# Nanobody designs against F-box protein At1g48060

The target is F-box protein At1g48060 from Arabidopsis thaliana.

Target sequence: MKPQEEEEKNENMARKRSKSSSSLSIPLDIATDIFLRLPAKSVVRFSCVAKHWSSITTAPYFTNSFETRPNLLFFFKEADRFFVVTVPKPNRRPNESVSHTSSQILDSYQTPYPKHSCFTIKTESVHGLICFQRGTKPIVWNPTMRKFKPLRKPDKSWESLTVFLGYDPLERTHKVVAMPCDKASDECRILTLGSADQESWRTVKTNYKHHPSRGNRKNNYGPCRCINGVLYYLAEIDRHRLIGKFAFLGHSNVKNSLPMWVLEGEKKGEWSTYNFLPLSHYDRRLEFHFKLIGITNDGELIYVPNTVFKTFEVIYIDPIRKTFSLVKYEGVADKGFRQRNGLGEDKPLRGIQYSPNHVETLLSL

Starting nanobody, numbered sequentially along the chain: DVQLVESGGGLVQPGGSLRLSCVASGFTFDWLLMGWVRQAPGKGLEWVSVISMRGERGYADSVKGRFAISRDNAKNTLYLQMNRLKPEDTAVYYCAAQVEMTWDSEYTFDYAGQGTQVTVSS

Backbone model:
Amino acid sequence: MKPQEEEEKNENMARKRSKSSSSLSIPLDIATDIFLRLPAKSVVRFSCVAKHWSSITTAPYFTNSFETRPNLLFFFKEADRFFVVTVPKPNRRPNESVSHTSSQILDSYQTPYPKHSCFTIKTESVHGLICFQRGTKPIVWNPTMRKFKPLRKPDKSWESLTVFLGYDPLERTHKVVAMPCDKASDECRILTLGSADQESWRTVKTNYKHHPSRGNRKNNYGPCRCINGVLYYLAEIDRHRLIGKFAFLGHSNVKNSLPMWVLEGEKKGEWSTYNFLPLSHYDRRLEFHFKLIGITNDGELIYVPNTVFKTFEVIYIDPIRKTFSLVKYEGVADKGFRQRNGLGEDKPLRGIQYSPNHVETLLSL
Amino acid sequence: DVQLVESGGGLVQPGGSLRLSCVASGFTFDWLLMGWVRQAPGKGLEWVSVISMRGERGYADSVKGRFAISRDNAKNTLYLQMNRLKPEDTAVYYCAAQVEMTWDSEYTFDYAGQGTQVTVSS
Repeated sequence: MKPQEEEEKNENMARKRSKSSSSLSIPLDIATDIFLRLPAKSVVRFSCVAKHWSSITTAPYFTNSFETRPNLLFFFKEADRFFVVTVPKPNRRPNESVSHTSSQILDSYQTPYPKHSCFTIKTESVHGLICFQRGTKPIVWNPTMRKFKPLRKPDKSWESLTVFLGYDPLERTHKVVAMPCDKASDECRILTLGSADQESWRTVKTNYKHHPSRGNRKNNYGPCRCINGVLYYLAEIDRHRLIGKFAFLGHSNVKNSLPMWVLEGEKKGEWSTYNFLPLSHYDRRLEFHFKLIGITNDGELIYVPNTVFKTFEVIYIDPIRKTFSLVKYEGVADKGFRQRNGLGEDKPLRGIQYSPNHVETLLSL
Repeated sequence: DVQLVESGGGLVQPGGSLRLSCVASGFTFDWLLMGWVRQAPGKGLEWVSVISMRGERGYADSVKGRFAISRDNAKNTLYLQMNRLKPEDTAVYYCAAQVEMTWDSEYTFDYAGQGTQVTVSS
């Protein structure tokens, strides 16, 4: 049964119960359980129906219990429109070394976006949020709720900055971290999202004067990761001072290997090295069309096309199981998608950005 | 090293036809988005046509219905059939590989040839 059909069935059941008695209301625990099983877009639609349903879906218990599988977020700009597409990660098959499959996109939409924002400088998706920059002003985005939230500048005297996004699992809050990027500093600014009345930056001292390394290529692997409330990033003075799993993908002169360094455990200096087959091992032509954009939370390498015209395909490589999966996603870039979104049929999509490991979140900005 | 070599340009009268060819060497281009761009005298680059690895085609409005792009992956060759040529089609035509539209510019590409001149005049 499709999610849409299940959603409609649950809506009809809720309506029937509201008609059945003079004191009728759906018990809180039943409503909560129903909503937790729905797609995010359905939960949003139901929360517009009644205030008590909105209070259920915005409560910390609900938002912390609402889980979706990580997906690949794909987005681009055309004129003054921002186009967003979510595609599912393929199911892994342990005994299949090479596969070519098709899949449907999960969702797509378009929205106006904050003017003059730079979408090529962004954080990775962290518990469903992404942070962009507009000059020195951070902008938080929730793709699920389709909301942008501009934040005040971390410091008026900074001429440039780097923004990081983290998630504190104990507080269950997102934190935005800003550092100046043109001069070494032992200070950063931290802002906790979800404050009801005000957004305030607090100053935090770091142990060392440093500045973060910045990405400057289309193949930005994300200079930062947030793992169990710890923000890991590359810096110019003391690289690799990180705890938890943190992986680097290196460039190698050896055609038949791709080195990856993984920080194991919390102690400094516990690194494991893995050598993986490069994309050219599977088909040398692929390396000219596909680029590595990151690693899934399950350790799969994700390769996306350099250009997207009328078809959209993604390569997933499990370097441990040595599997290769090419997935063609239907419902994006094709004629139907372009007509539905008012896009021309004769040009490749412009300025495409990707965020792996994106989960849906109902967090209100 | 990738090289792209265009040929087939020349002088032609209005209403005439030309067929441009582009031969790639140094690798196979089966998985590349290929295209043609042109530069008229005193003007910037203008994209003309693109073709995907699967043969999906796109054309600029100024040439749609008159030009036909094709590729032969076995021969690493890209073609542009130009029919009903007009004086405004006069330009140097460049073969391009991995044509990409960036956020702030219309087109970038990883590789391009040296171009072939097409002149349409009576």

All structures and binding outcomes here are computed predictions, not measurements.

## Design 1

Do M53E, Q98L and T108D weaken or strengthen the starting binder's grip?

Result: They weaken the predicted grip, so the start remains the baseline. There, binder Met53 rests against target His289, while binder Gln98 hydrogen-bonds to target Asn306 and the Phe288 backbone. Binder Thr108 has no lasting contact. Leucine's side chain cannot form those bonds, which may matter, but the variant cannot be placed reliably.

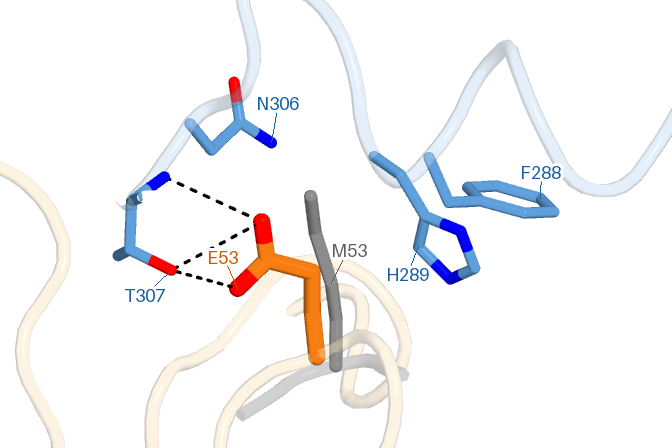
M53E near target Phe288, His289, Asn306 and Thr307, with the old binder overlaid on the new pose (old side chain gray, new orange, target blue). In every panel, a dashed line is a polar contact in that particular model; the description keeps to bonds found in a majority of the models.

## Design 2

True or false: relative to the baseline, W31S, L32M and R54H would favor binding?

Result: False; they are predicted to disfavor it, and are dropped. Binder Trp31 and Leu32 normally cover the target's Arg285–Phe290 stretch, and binder Arg54 pairs with target Glu313. No dependable pose emerges, plausibly because serine lacks the large ring and histidine is mostly uncharged.

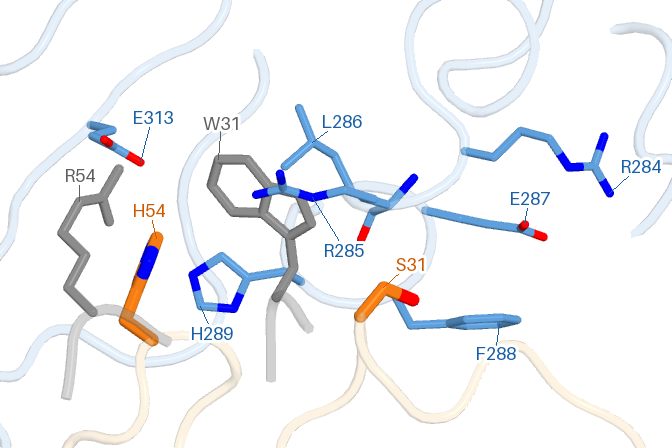
W31S and R54H beside target Arg284–His289 and Glu313.

## Design 3

Does the M53Q, M101I, D104E variant lose affinity?

Result: No, it gains predicted affinity and becomes the baseline. Binder Gln53 only grazes target His289, where methionine packed. Binder Ile101 keeps methionine's contacts with target Lys347, Arg350 and Gly351, and position 104 still lacks a steady partner. The gain may be indirect: binder Trp31 now reaches target Glu313 and Leu326, and binder Val50 meets target Pro348.

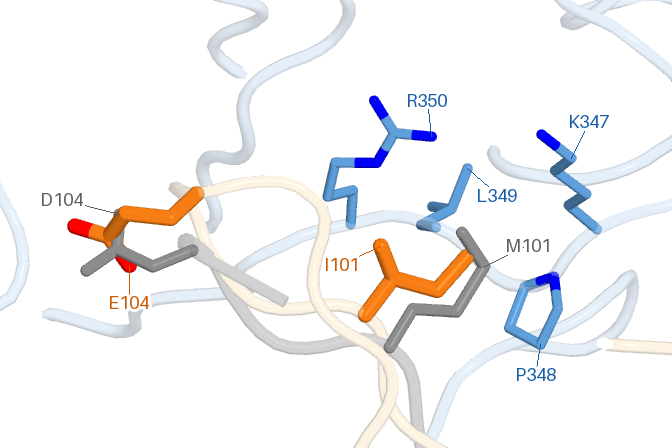
M101I and D104E with target Lys347–Arg350.

## Design 4

What is W31M likely to do to binding?

Result: It is predicted to diminish it sharply, so the baseline stays. Binder Trp31 lies against target Arg285, Leu286, His289, Phe290, Glu313 and Leu326. With methionine, no reliable pose is found. This lone edit suggests that a slim hydrophobic chain cannot replace the broad aromatic ring.

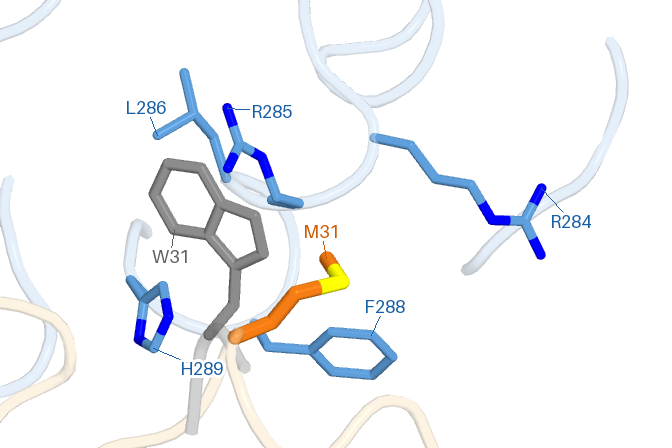
W31M, with the old binder overlaid on the new pose, near target Arg285, Leu286 and His289.

## Design 5

Do Q53M, Y59N and I101M damage the interface?

Result: Yes, predicted binding suffers greatly, and the baseline stands. Two edits restore starting methionines. The third replaces binder Tyr59, which has a backbone hydrogen bond to target Asp346. Such a bond need not require tyrosine, and the new pose is uncertain, so the contacts leave the size of the loss unexplained.

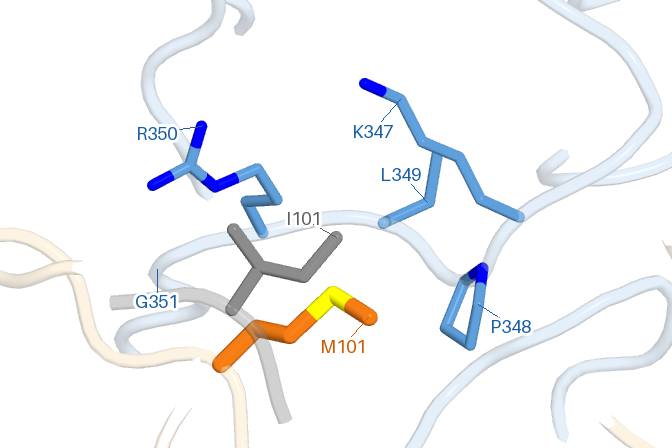
I101M beside target Lys347–Gly351.

## Design 6

True or false: R57K with S105G would favor binding over the baseline?

Result: True, by a large predicted margin, and both carry forward. Binder Lys57, like arginine, only brushes the target. Binder Gly105 gives up serine's hydrogen bond to target Arg350, while binder Glu104 gains a backbone bond there. Binder Gln98 and Val99 add hydrogen bonds to target His289 and Thr307, respectively, though some other contacts lapse. Glycine may let the loop settle better, but neither edit is tested alone.

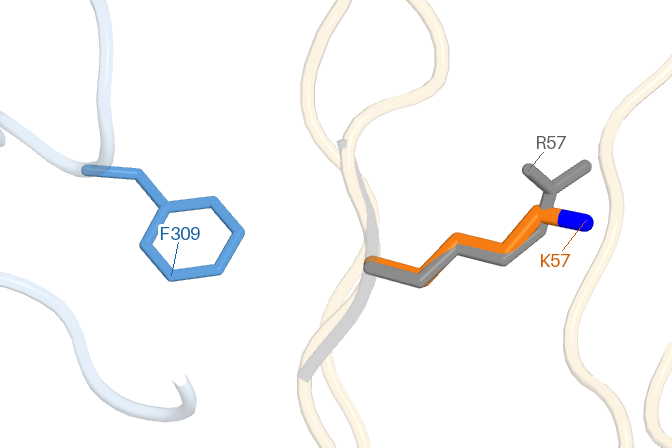
R57K beside target Phe309.

## Design 7

Does the G105A, Y107F variant lose affinity?

Result: Yes, much predicted affinity is lost, and neither edit is kept. Binder Gly105 and Tyr107 only skim target Arg350 and Lys347, respectively, yet the variant has no trustworthy pose. Alanine may restrict a backbone shape that glycine allows, though the lost tyrosine hydroxyl could also matter.

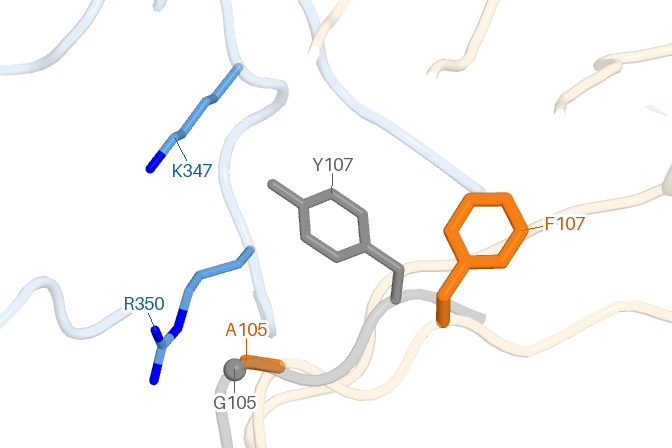
G105A and Y107F near target Lys347 and Arg350.

## Design 8

What are G58H and Y107F likely to do to binding?

Result: They are expected to diminish it greatly, and are discarded. Binder Gly58 lightly touches target Phe309 and Asp346, where histidine might not fit. Y107F appears again and could share the blame; without a credible pose, the cause stays open.

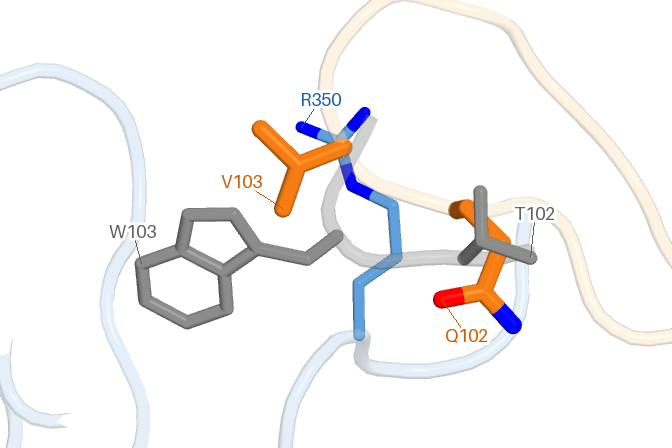
G58H, with the old binder overlaid on the new pose and no target residue close enough to draw.

## Design 9

Do T102Q and W103V come at a cost to the interface?

Result: Yes, predicted binding suffers badly, and the baseline holds. Binder Thr102 makes only glancing contact, but binder Trp103 nestles among target Phe76, Lys77, Phe82, Tyr113, Phe119 and Gly351. Valine is probably too small for this aromatic pocket, although the edits come together and the variant finds no convincing pose.

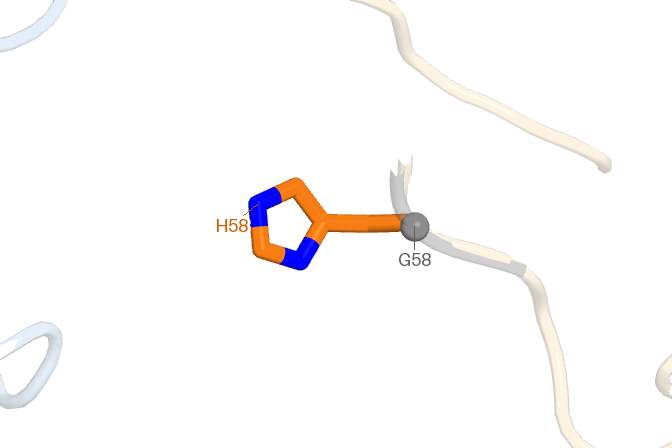
W103V and T102Q near target Arg350, with the old binder overlaid on the new pose.

## Design 10

Do V99I and Y107W damage the interface?

Result: No, predicted binding benefits slightly, making this the baseline. Binder Ile99 keeps the backbone hydrogen bond to target Thr307. Binder Trp107 lies against target Lys347 and Pro348, where tyrosine hardly reached, so its larger ring may supply the gain. Meanwhile, binder Gln98 trades its bond to target His289 for packing against Phe288.

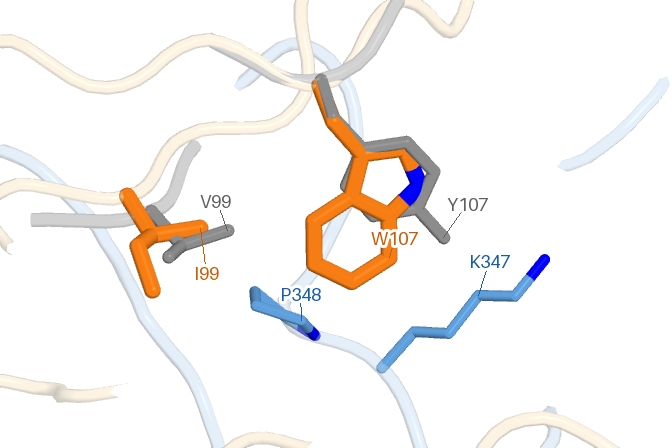
V99I and Y107W with target Lys347 and Pro348.

## Design 11

Do T28Y and I101E weaken or strengthen the binder's grip?

Result: They greatly weaken the modelled grip, and are dropped. Binder Tyr28 engages target Arg284 and Arg285 more than threonine did. Binder Glu101 forms salt bridges with target Lys347 and Arg350, but loses isoleucine's packing against Lys347 and Pro348. Binder Phe27 also leaves target Phe288, and binder Trp31 leaves target His289 and Phe290. The new charge pairs apparently cannot repay the lost packing.

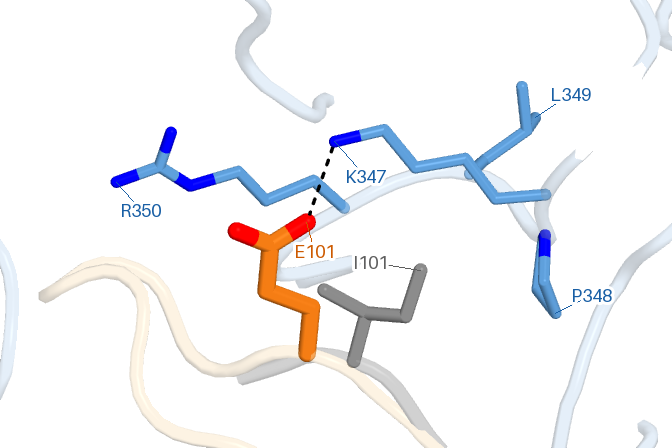
I101E beside target Lys347–Arg350.

## Design 12

True or false: T102L with E104Y would favor binding over the baseline?

Result: False; predicted binding falls steeply, so the baseline remains. Binder Thr102 sits at the edge of target Arg350 and Gly351, and binder Glu104 has a backbone hydrogen bond to that arginine. Bulkier neighbors might unseat binder Trp103, but the pose is too uncertain to tell.

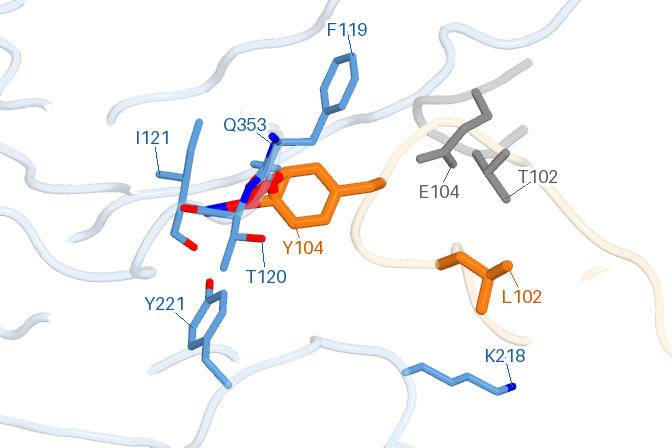
E104Y and T102L, with the old binder overlaid on the new pose, near target Phe119, Lys218, Tyr221 and Gln353.

## Design 13

Does the L32V, W107Y variant lose affinity?

Result: Yes, predicted affinity drops heavily, and neither edit stays. Binder Val32 keeps target Phe288 but misses His289, which leucine reached. Binder Tyr107 loses target Lys347 and only grazes Pro348. Binder Trp31 also parts from target His289, Phe290 and Leu326. The smaller side chains seem to loosen both patches, despite new hydrogen bonds elsewhere.

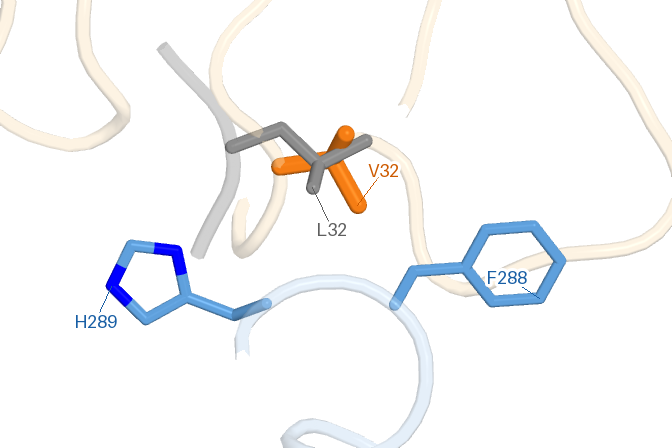
L32V beside target Phe288 and His289.

## Design 14

What are W31M, E56D and W107I likely to do to binding?

Result: They are predicted to diminish it severely, leaving the baseline unchanged. Of tryptophan's partners, binder Met31 retains only target Arg285. Binder Ile107 has no steady contact, while binder Asp56 still meets target Phe309 and Lys310. Design 4 suggests that W31M alone could cause such a loss.

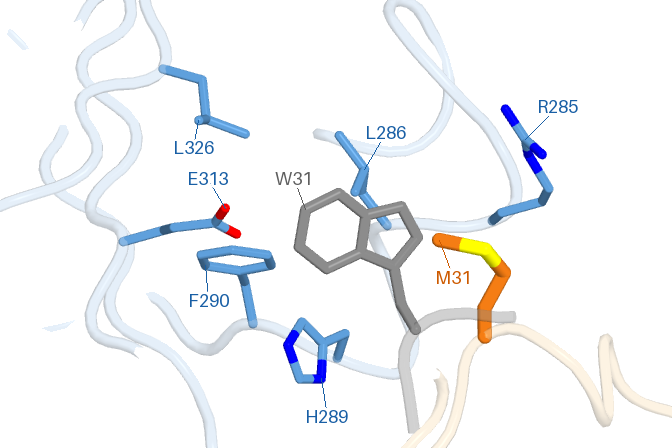
W31M among target Arg285, Leu286, His289, Phe290, Glu313 and Leu326.

## What this target wants from a binder

Design 10 is the best overall, with far better predicted binding than the start. It carries M53Q, R57K, V99I, M101I, D104E, S105G and Y107W.

Final sequence: DVQLVESGGGLVQPGGSLRLSCVASGFTFDWLLMGWVRQAPGKGLEWVSVISQRGEKGYADSVKGRFAISRDNAKNTLYLQMNRLKPEDTAVYYCAAQIEITWEGEWTFDYAGQGTQVTVSS

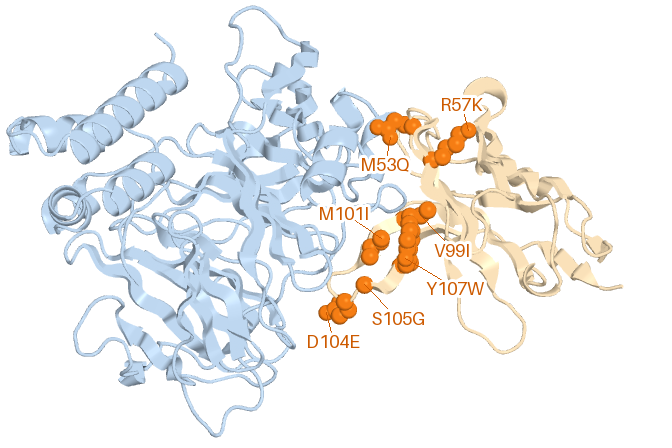
The final complex, with the target pale blue, the binder pale orange and side chains that differ from the start as orange spheres.

The predictions favor broad packing in three places. Binder Trp31 and Leu32 cover the target's Arg285–Phe290 stretch, and binder Trp103 sits among target Phe82, Tyr113 and Phe119. Hydrophobic Ile101 and Trp107 of the binder lie along target Lys347 and Pro348.

Around these, the modelled interface keeps polar Gln98 and flexible Gly105 in the binder. It also pairs charges: binder Arg54 with target Glu313, binder Lys64 with target Asp346, and binder Glu100 and Asp110 with target Lys218.

The predictions disfavor designs that shrink binder positions 31, 32, 103 or 107, put a negative charge at 101, or enlarge the glycines at 58 or 105. Only position 31 is tested alone; the other preferences are inferred from combined edits.